The target is the bacterial His-Xaa-Ser system protein HxsD.

Target sequence: MIKDIIIKIEDNKLLIVLKKELYEKDAVFSAAYKFTDKCVILIEPIDPFSIGVYFKPKSDPKDVDLEKIAEDYCNEVLDQQIRLDLEKRYGNIRELIVRHAFLPISNLKDKIEIE

Starting minibinder sequence: SMSEEEKIKAELRQELKEELKFLFSYLEAKKGFKLSKETKEEILQILEEFRSIAEELGSEELKKMVEEVKKKVEEQ

Here is the predicted structure of the unmutated complex.
């Protein structure tokens, strides 16, 4: 069970509570944008450590499955956040990979320069 | 130059180890959520690159770690 996401559905409204230390604003907003065709969405801090995402259907409640939306949003925000984390971390590793791959060539250049 | 080569290899081993630990812990904590096909493919492509580097470095530890993370990705 995921301890860092709280899901509440009440009175035809959905609230998802995310920890700020685990989910960046860019991921939270990008994931929510994909649901603006079906819901009015409000995103605001709940407390110093948490951000809330409120969903209210735009149409008849019978046409909107809030439990499905909650599941889909949680999958999307996870997906967006891991992509942000990969982008930040991969750049450093990629640089080291390039340096390692070119190390034999660099050493050869040093030896050829006589002086 | 031997010191420089050893330093680069040590940094690469450490960075790969840290990244593999990060991915493993992240996927374990997110058990029950689905990654998109696109994200799974990106992670698997990165892991194959890590496996190749682990092989070149002669590190059985890193190769095992890569395999463990691959299993976690495929379970998502």
């Amino acid at each position: 069970m995921i301890k860092d996401i709280i899901i509440k559905i009440e009175d035809n409204k959905l609230l998802i509570v995310l920890k700020k230390e685990l989910y960046e604003k860019d991921a939270v907003f990008s994931a929510a944008y994909k649901f603006t065709d079906k819901c009015v969405i409000l995103i605001e801090p709940i407390d110093p450590f948490s951000i809330g995402v409120y969903f209210k259907p735009k149409s008849d409640p019978k046409d909107v499955d809030l439990e499905k939306i909650a599941e889909d949003y949680c999958n999307e925000v996870l997906d967006q956040q891991i992509r942000l984390d990969l982008e930040k971390r991969y750049g450093n590793i990629r640089e080291l990979i390039v340096r390692h791959a070119f190390l034999p060539i660099s050493n050869l250049k040093d030896k050829i320069e006589i002086e | 130059s031997m010191s420089e080569e050893e330093k680069i290899k040590a940094e690469l081993r450490q960075e790969l180890k840290e990244e593999l630990k990060f991915l493993f812990s992240y996927l374990e904590a997110k058990k029950g959520f689905k990654l998109s096909k696109e994200t799974k493919e990106e992670i698997l492509q990165i892991l194959e690159e890590f496996r190749s580097i682990a092989e070149e470095l002669g590190s059985e530890e890193l190769k095992k770690m890569v395999e463990e993370v691959k299993k976690k990705v495929e379970e998502q």

All structures and outcomes described here were predicted by computation, and none was measured in the laboratory.

The first mutant carried Ser36→Thr in the binder's loop and ranked lower than the starting design, which remained the current lead. Ser36 had hydrogen-bonded to target Asp79 through both backbone and side chain. The mutant could not be placed reliably on the target, so its contacts offered no explanation.

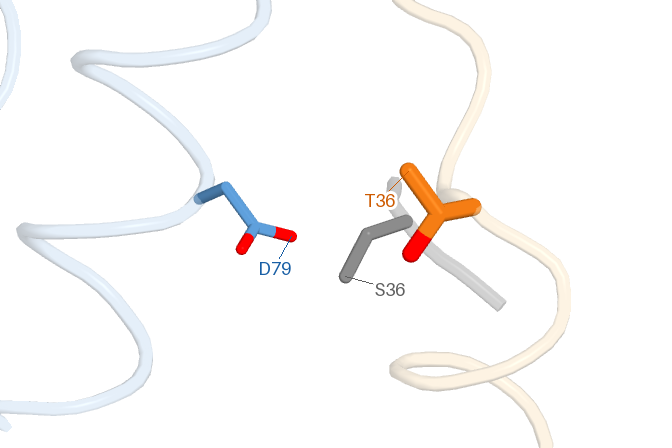
Ser36→Thr laid onto the earlier pose beside target Asp79, with the old side chain in gray, the new one in orange and the target residue in blue. Only one of the repeated predictions is pictured each time, with dashes for its possible hydrogen bonds; the text counts only contacts that most of the models share.

Lys30→Met, in the binder's first helix, left predicted binding about the same. Lysine had formed a salt bridge with target Asp4, hydrogen-bonded to Tyr23 and touched Leu78. Methionine gave up the polar links and lay against Leu78 and Ile82, so nonpolar contact may have made up for their loss.

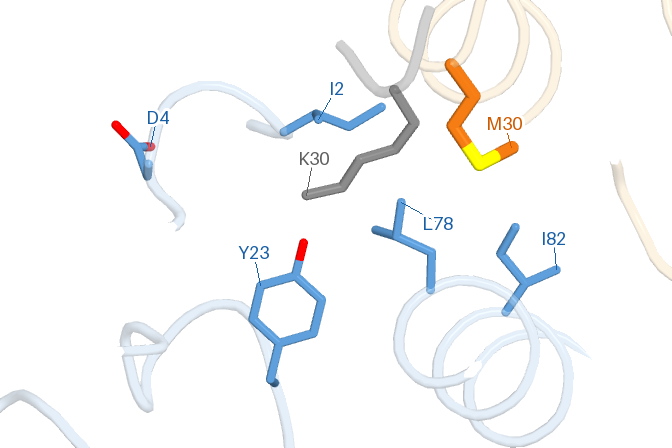
Lys30→Met with target Ile2, Asp4, Tyr23, Leu78 and Ile82.

With Glu19→Asp in the first helix, the design ranked level with the current lead. The shorter acid kept the salt bridge to target Arg89 but no longer reached Ile93. The pose shifted, bringing binder Glu15 against target Asn92 and Ile93, which perhaps compensated.

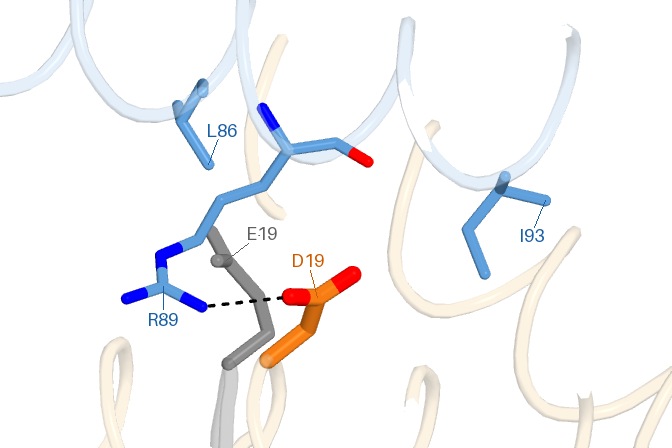
Glu19→Asp near target Leu86, Arg89 and Ile93.

The loop substitution Ser36→Lys made no real difference to the ranking. Serine's hydrogen bonds to target Asp79 gave way to simple contact, and lysine formed a salt bridge with target Glu76 while approaching the like charge of target Lys34. These effects may have cancelled out.

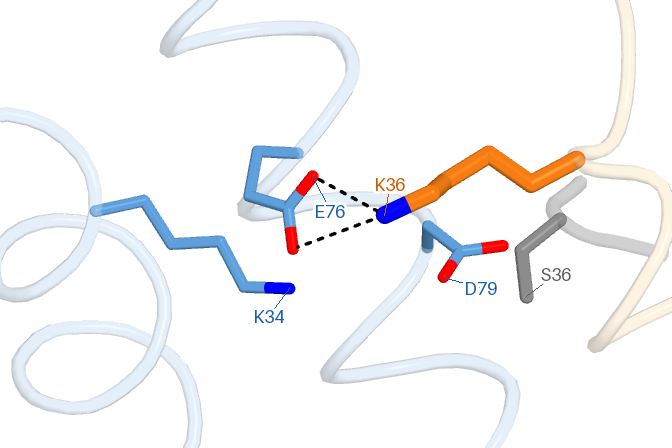
Ser36→Lys with target Lys34, Glu76 and Asp79.

The Ile8→Trp mutant, altered early in the first helix, was expected to bind about as well as the current lead. Tryptophan retained isoleucine's contact with target His100 and added a hydrogen bond to the backbone of Leu96. Elsewhere, binder Glu11 gained a salt bridge to target Arg99 while binder Glu38 lost its bridge to target Arg83, suggesting an even trade.

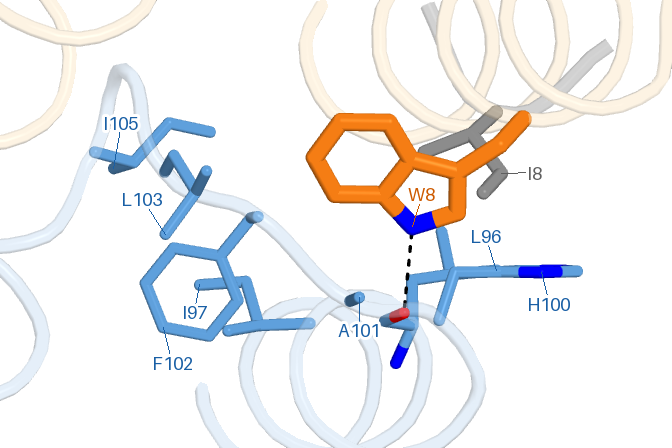
Ile8→Trp among target residues including Leu96, His100 and Phe102.

Predicted binding was essentially unchanged by Glu5→Arg, near the start of the first helix. Glutamate had only grazed target Leu103, and arginine found no lasting partner. The position probably lay too far out for a charge reversal to matter.

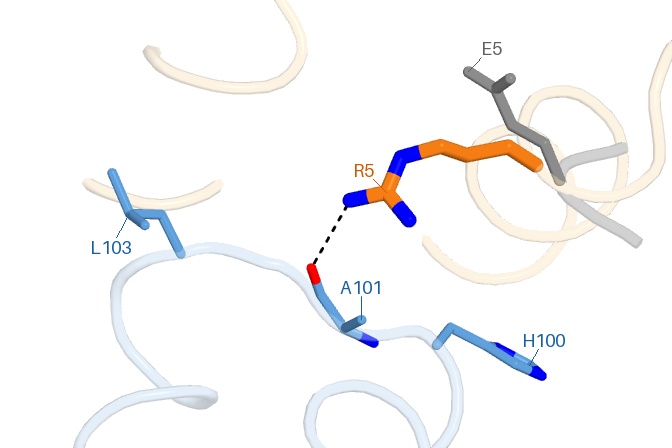
Glu5→Arg with target His100, Ala101 and Leu103.

Glu42→Leu, in the binder's second helix, ranked far higher and became the current lead. Glutamate had formed a salt bridge with target Arg83, whereas leucine nestled against Arg83, Leu86 and Glu87. Arginine and glutamate have nonpolar stems beneath their charged tips, and together with Leu86 these probably offered a patch suited to a hydrophobic side chain. The binder also settled into a different pose, with its Leu12 meeting target Ile97 and Val98 and its Glu11 meeting target Phe102, while its Ile8 left target His100. Some of the gain may have come from this rearrangement.

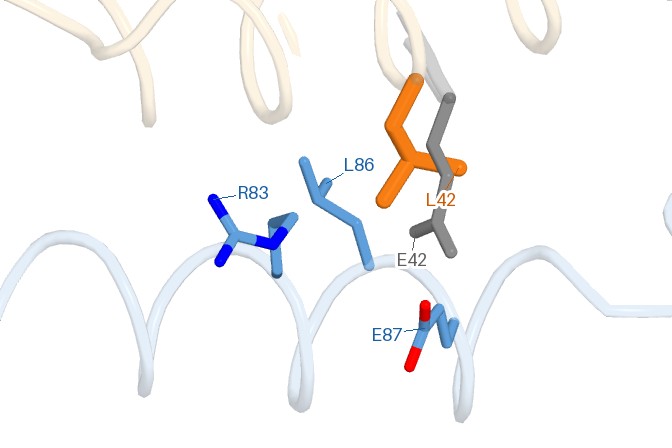
Glu42→Leu with target Arg83, Leu86 and Glu87, the old binder laid onto the new pose.

Adding Glu38→His to the second helix of the Leu42 design left its rank about where it was. In this pose Glu38 rested against target Arg83 without a salt bridge, and histidine did the same, so the negative charge seemed dispensable.

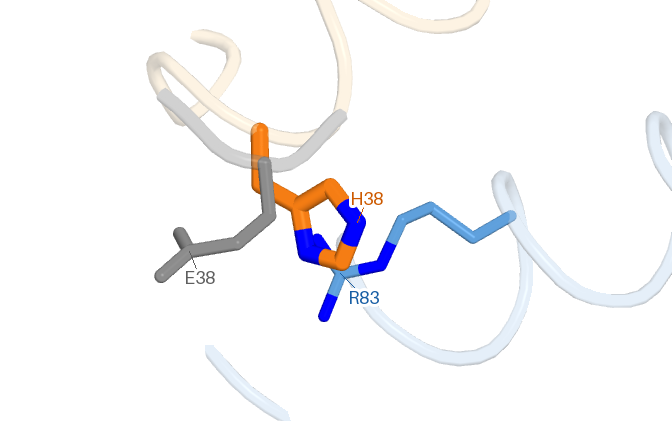
Glu38→His beside target Arg83.

A mutant with Glu15→Thr in the first helix ranked alongside the current lead. Threonine preserved the contacts with target Ile97, His100 and Ala101 but dropped glutamate's hydrogen bond to His100. Either that bond contributed little, or gains elsewhere, such as a hydrogen bond from binder Ser52 to target Arg94, offset it.

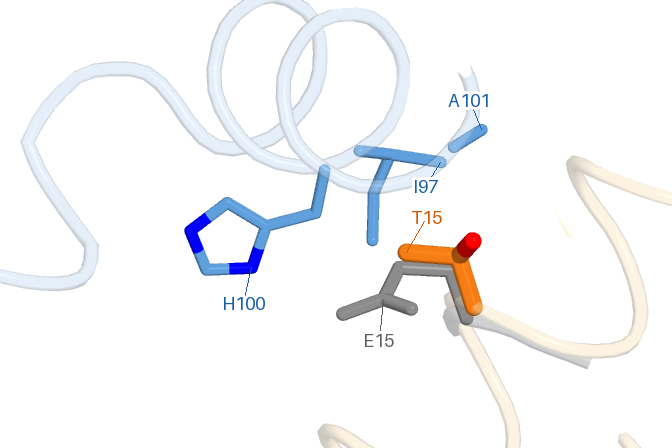
Glu15→Thr with target Ile97, His100 and Ala101.

In the loop, Phe33→Val gave stronger predicted binding and joined Leu42 in the current lead. Phenylalanine had touched target Met1, Asn75, Leu78, Asp79 and Ile82, and valine kept only Leu78, Asp79 and Ile82. Meanwhile the backbone of binder Lys34 gained a hydrogen bond to target Asn75, and binder Tyr26 came against target Asp85. The smaller hydrophobic side chain may have let the loop seat better while still covering the nonpolar surface.

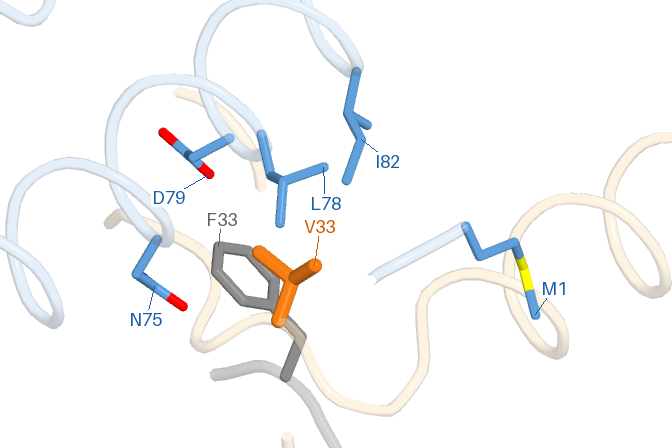
Phe33→Val with target Met1, Asn75, Leu78, Asp79 and Ile82.

Val33→Pro, at the same loop position, was expected to make a far weaker binder, and valine stayed. Proline touched only target Asn75, abandoning Leu78, Asp79 and Ile82. Binder Lys34 lost its backbone hydrogen bond to target Asn75, and binder Tyr26 came away from target Asp85 and Leu86. Proline's ring restricts the backbone and plausibly forced the loop out of a shape that fitted the target.

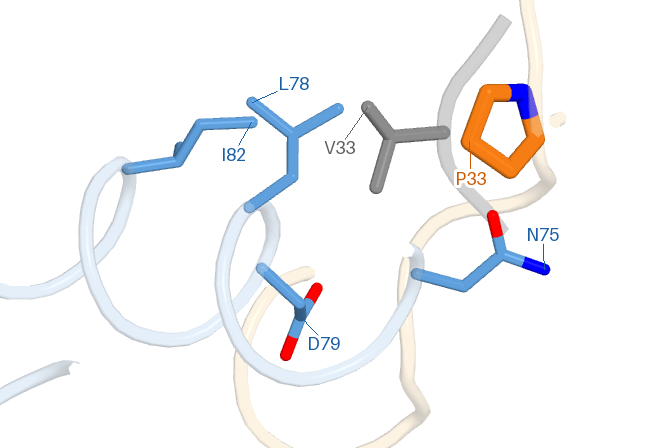
Val33→Pro near target Asn75, Leu78, Asp79 and Ile82.

The ranking held steady with Glu11→Gly in the first helix. Glutamate had leaned on target Phe102, and glycine, lacking a side chain, made no persistent contact. That interaction apparently added little.

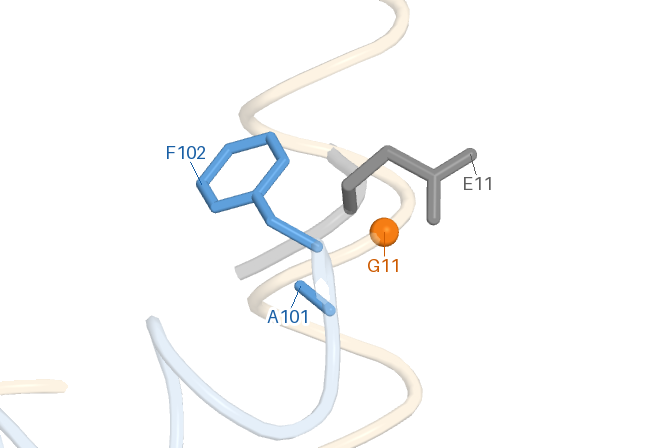
Glu11→Gly with target Ala101 and Phe102.

After Ile46→Val in the second helix, predicted binding was far weaker than for the current lead. Isoleucine had spanned target Leu86 and Tyr90, but valine, a carbon smaller, reached only Tyr90. The pose moved, and binder Leu12 lost target Ile97 and Val98. The extra reach of isoleucine probably filled a hydrophobic space that helped hold both helices in place.

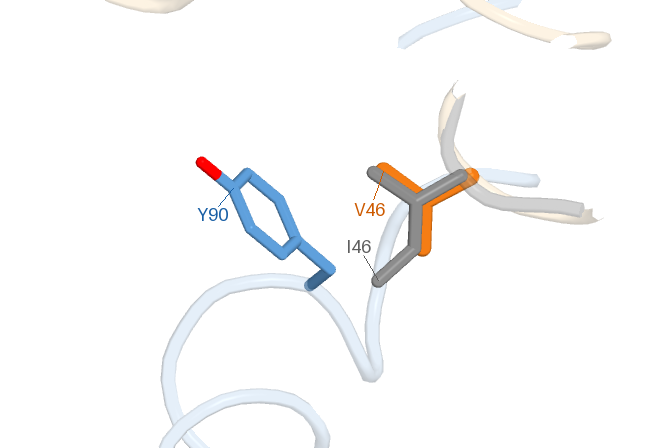
Ile46→Val beside target Tyr90, the old binder laid onto the new pose.

The first-helix substitution Glu19→Ala ranked far lower. In the current lead, glutamate formed a salt bridge with target Arg89, hydrogen-bonded to Tyr90 and lay against Tyr90 and Leu96. Alanine merely touched Arg89, and the binder shifted, taking its Glu15 away from target His100 and Ala101. Since aspartate had been tolerated in the earlier pose, the likely cause was the loss of a polar group able to engage Arg89.

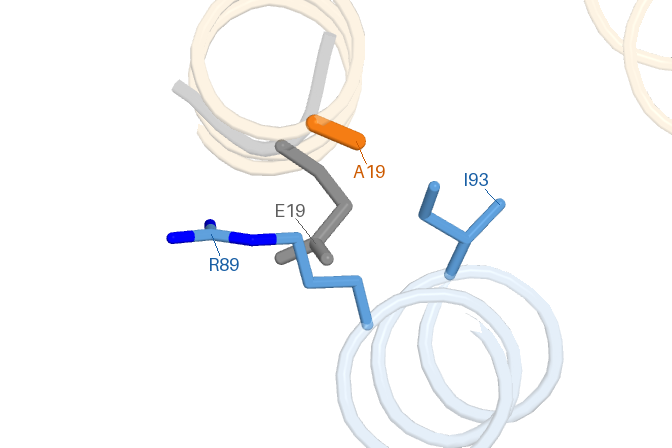
Glu19→Ala with target Arg89 and Ile93, the old binder laid onto the new pose.

Glu19→Gln, at the same site, was expected to bind about as strongly as the current lead. Glutamine replaced the salt bridge to target Arg89 with a hydrogen bond, made a backbone hydrogen bond to Tyr90 and stayed against Leu96. Taken with the aspartate and alanine mutants, this suggested that the position needed polar bonding but not necessarily a charge.

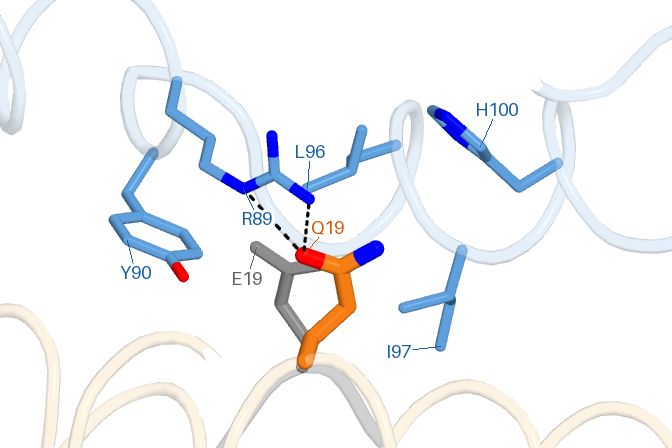
Glu19→Gln among target residues including Arg89, Tyr90 and Leu96.

Phe22→Tyr in the first helix had no appreciable effect on predicted binding. Either ring rested against target Arg89, and the added hydroxyl found no hydrogen-bond partner on the target.

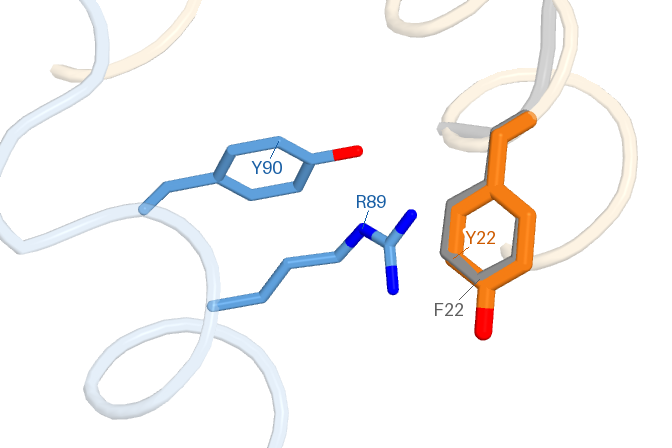
Phe22→Tyr with target Arg89 and Tyr90.

The second-helix mutant Ser52→Gln ranked on a par with the current lead. Both side chains only brushed target Arg94, so the extra length brought no new interaction. Binder Leu16 lost contact with target Ile97 at no evident cost.

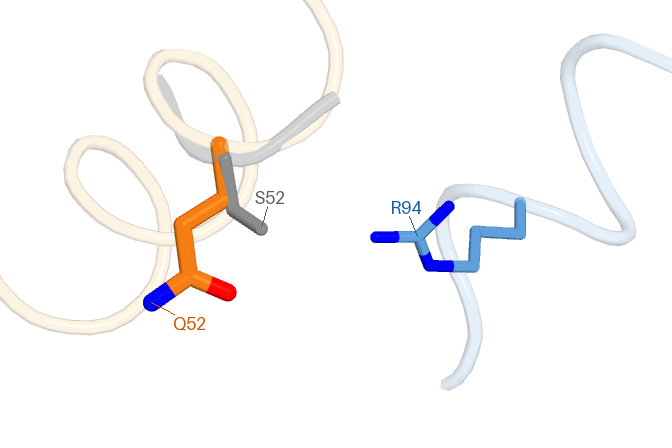
Ser52→Gln near target Arg94.

With Gly32→Ala in the loop, predicted binding stayed much the same. Alanine, like glycine, scarcely reached target Asn75, and the loop appeared to accommodate the methyl group. Hydrogen bonds gained elsewhere may have balanced some lost packing.

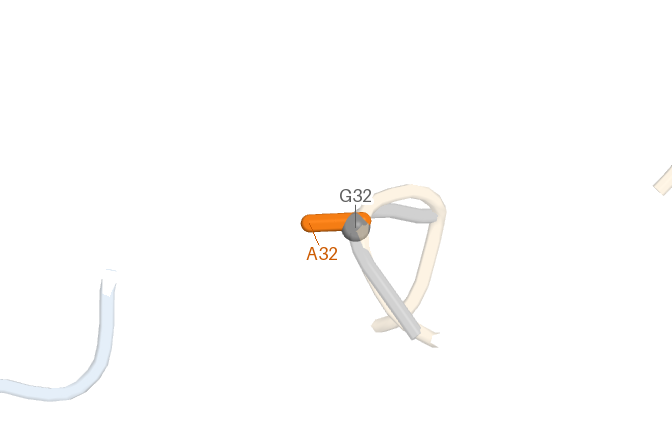
Gly32→Ala, with no target residue close enough to be drawn.

The best design overall carried Glu42→Leu and Phe33→Val. It ranked far higher than the starting design, and its interface was predicted with confidence.

Final minibinder sequence: SMSEEEKIKAELRQELKEELKFLFSYLEAKKGVKLSKETKELILQILEEFRSIAEELGSEELKKMVEEVKKKVEEQ

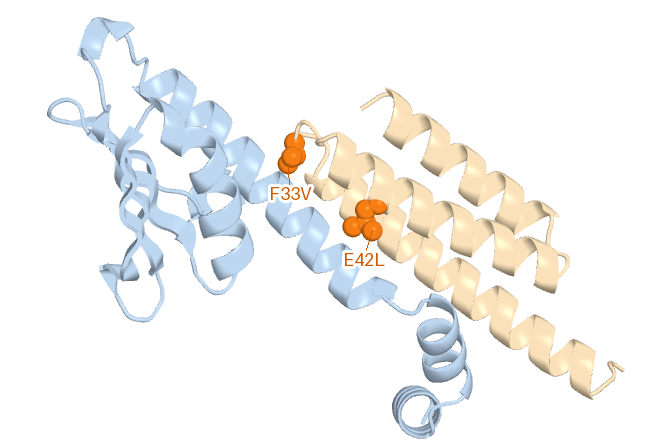
The whole final complex, with the target in pale blue, the binder in pale orange and the side chains that differ from the start as orange spheres.

Against HxsD, the predictions favored a binder that covered the helical surface from target Asn75 to Phe102 with well-fitted hydrophobic side chains. On the binder, this meant leucine at position 42 against target Arg83, Leu86 and Glu87, isoleucine at 46 across target Leu86 and Tyr90, and a compact valine at 33 against target Leu78 and Ile82. Binder position 19 called for a polar side chain able to bond with target Arg89, with glutamate and glutamine serving about equally. Binder Ser36 and Thr39 supplied hydrogen bonds to target Asp79 and Arg83, although Thr39 was never varied and lysine was tolerated at 36 in the starting design.

The predictions disfavored shortening binder Ile46 to valine, reducing Glu19 to alanine, and placing proline at 33 or threonine at 36. The substitutions tried at binder positions 5, 8, 11, 15, 22, 30, 32, 38 and 52 made little difference, which suggested more freedom at those sites.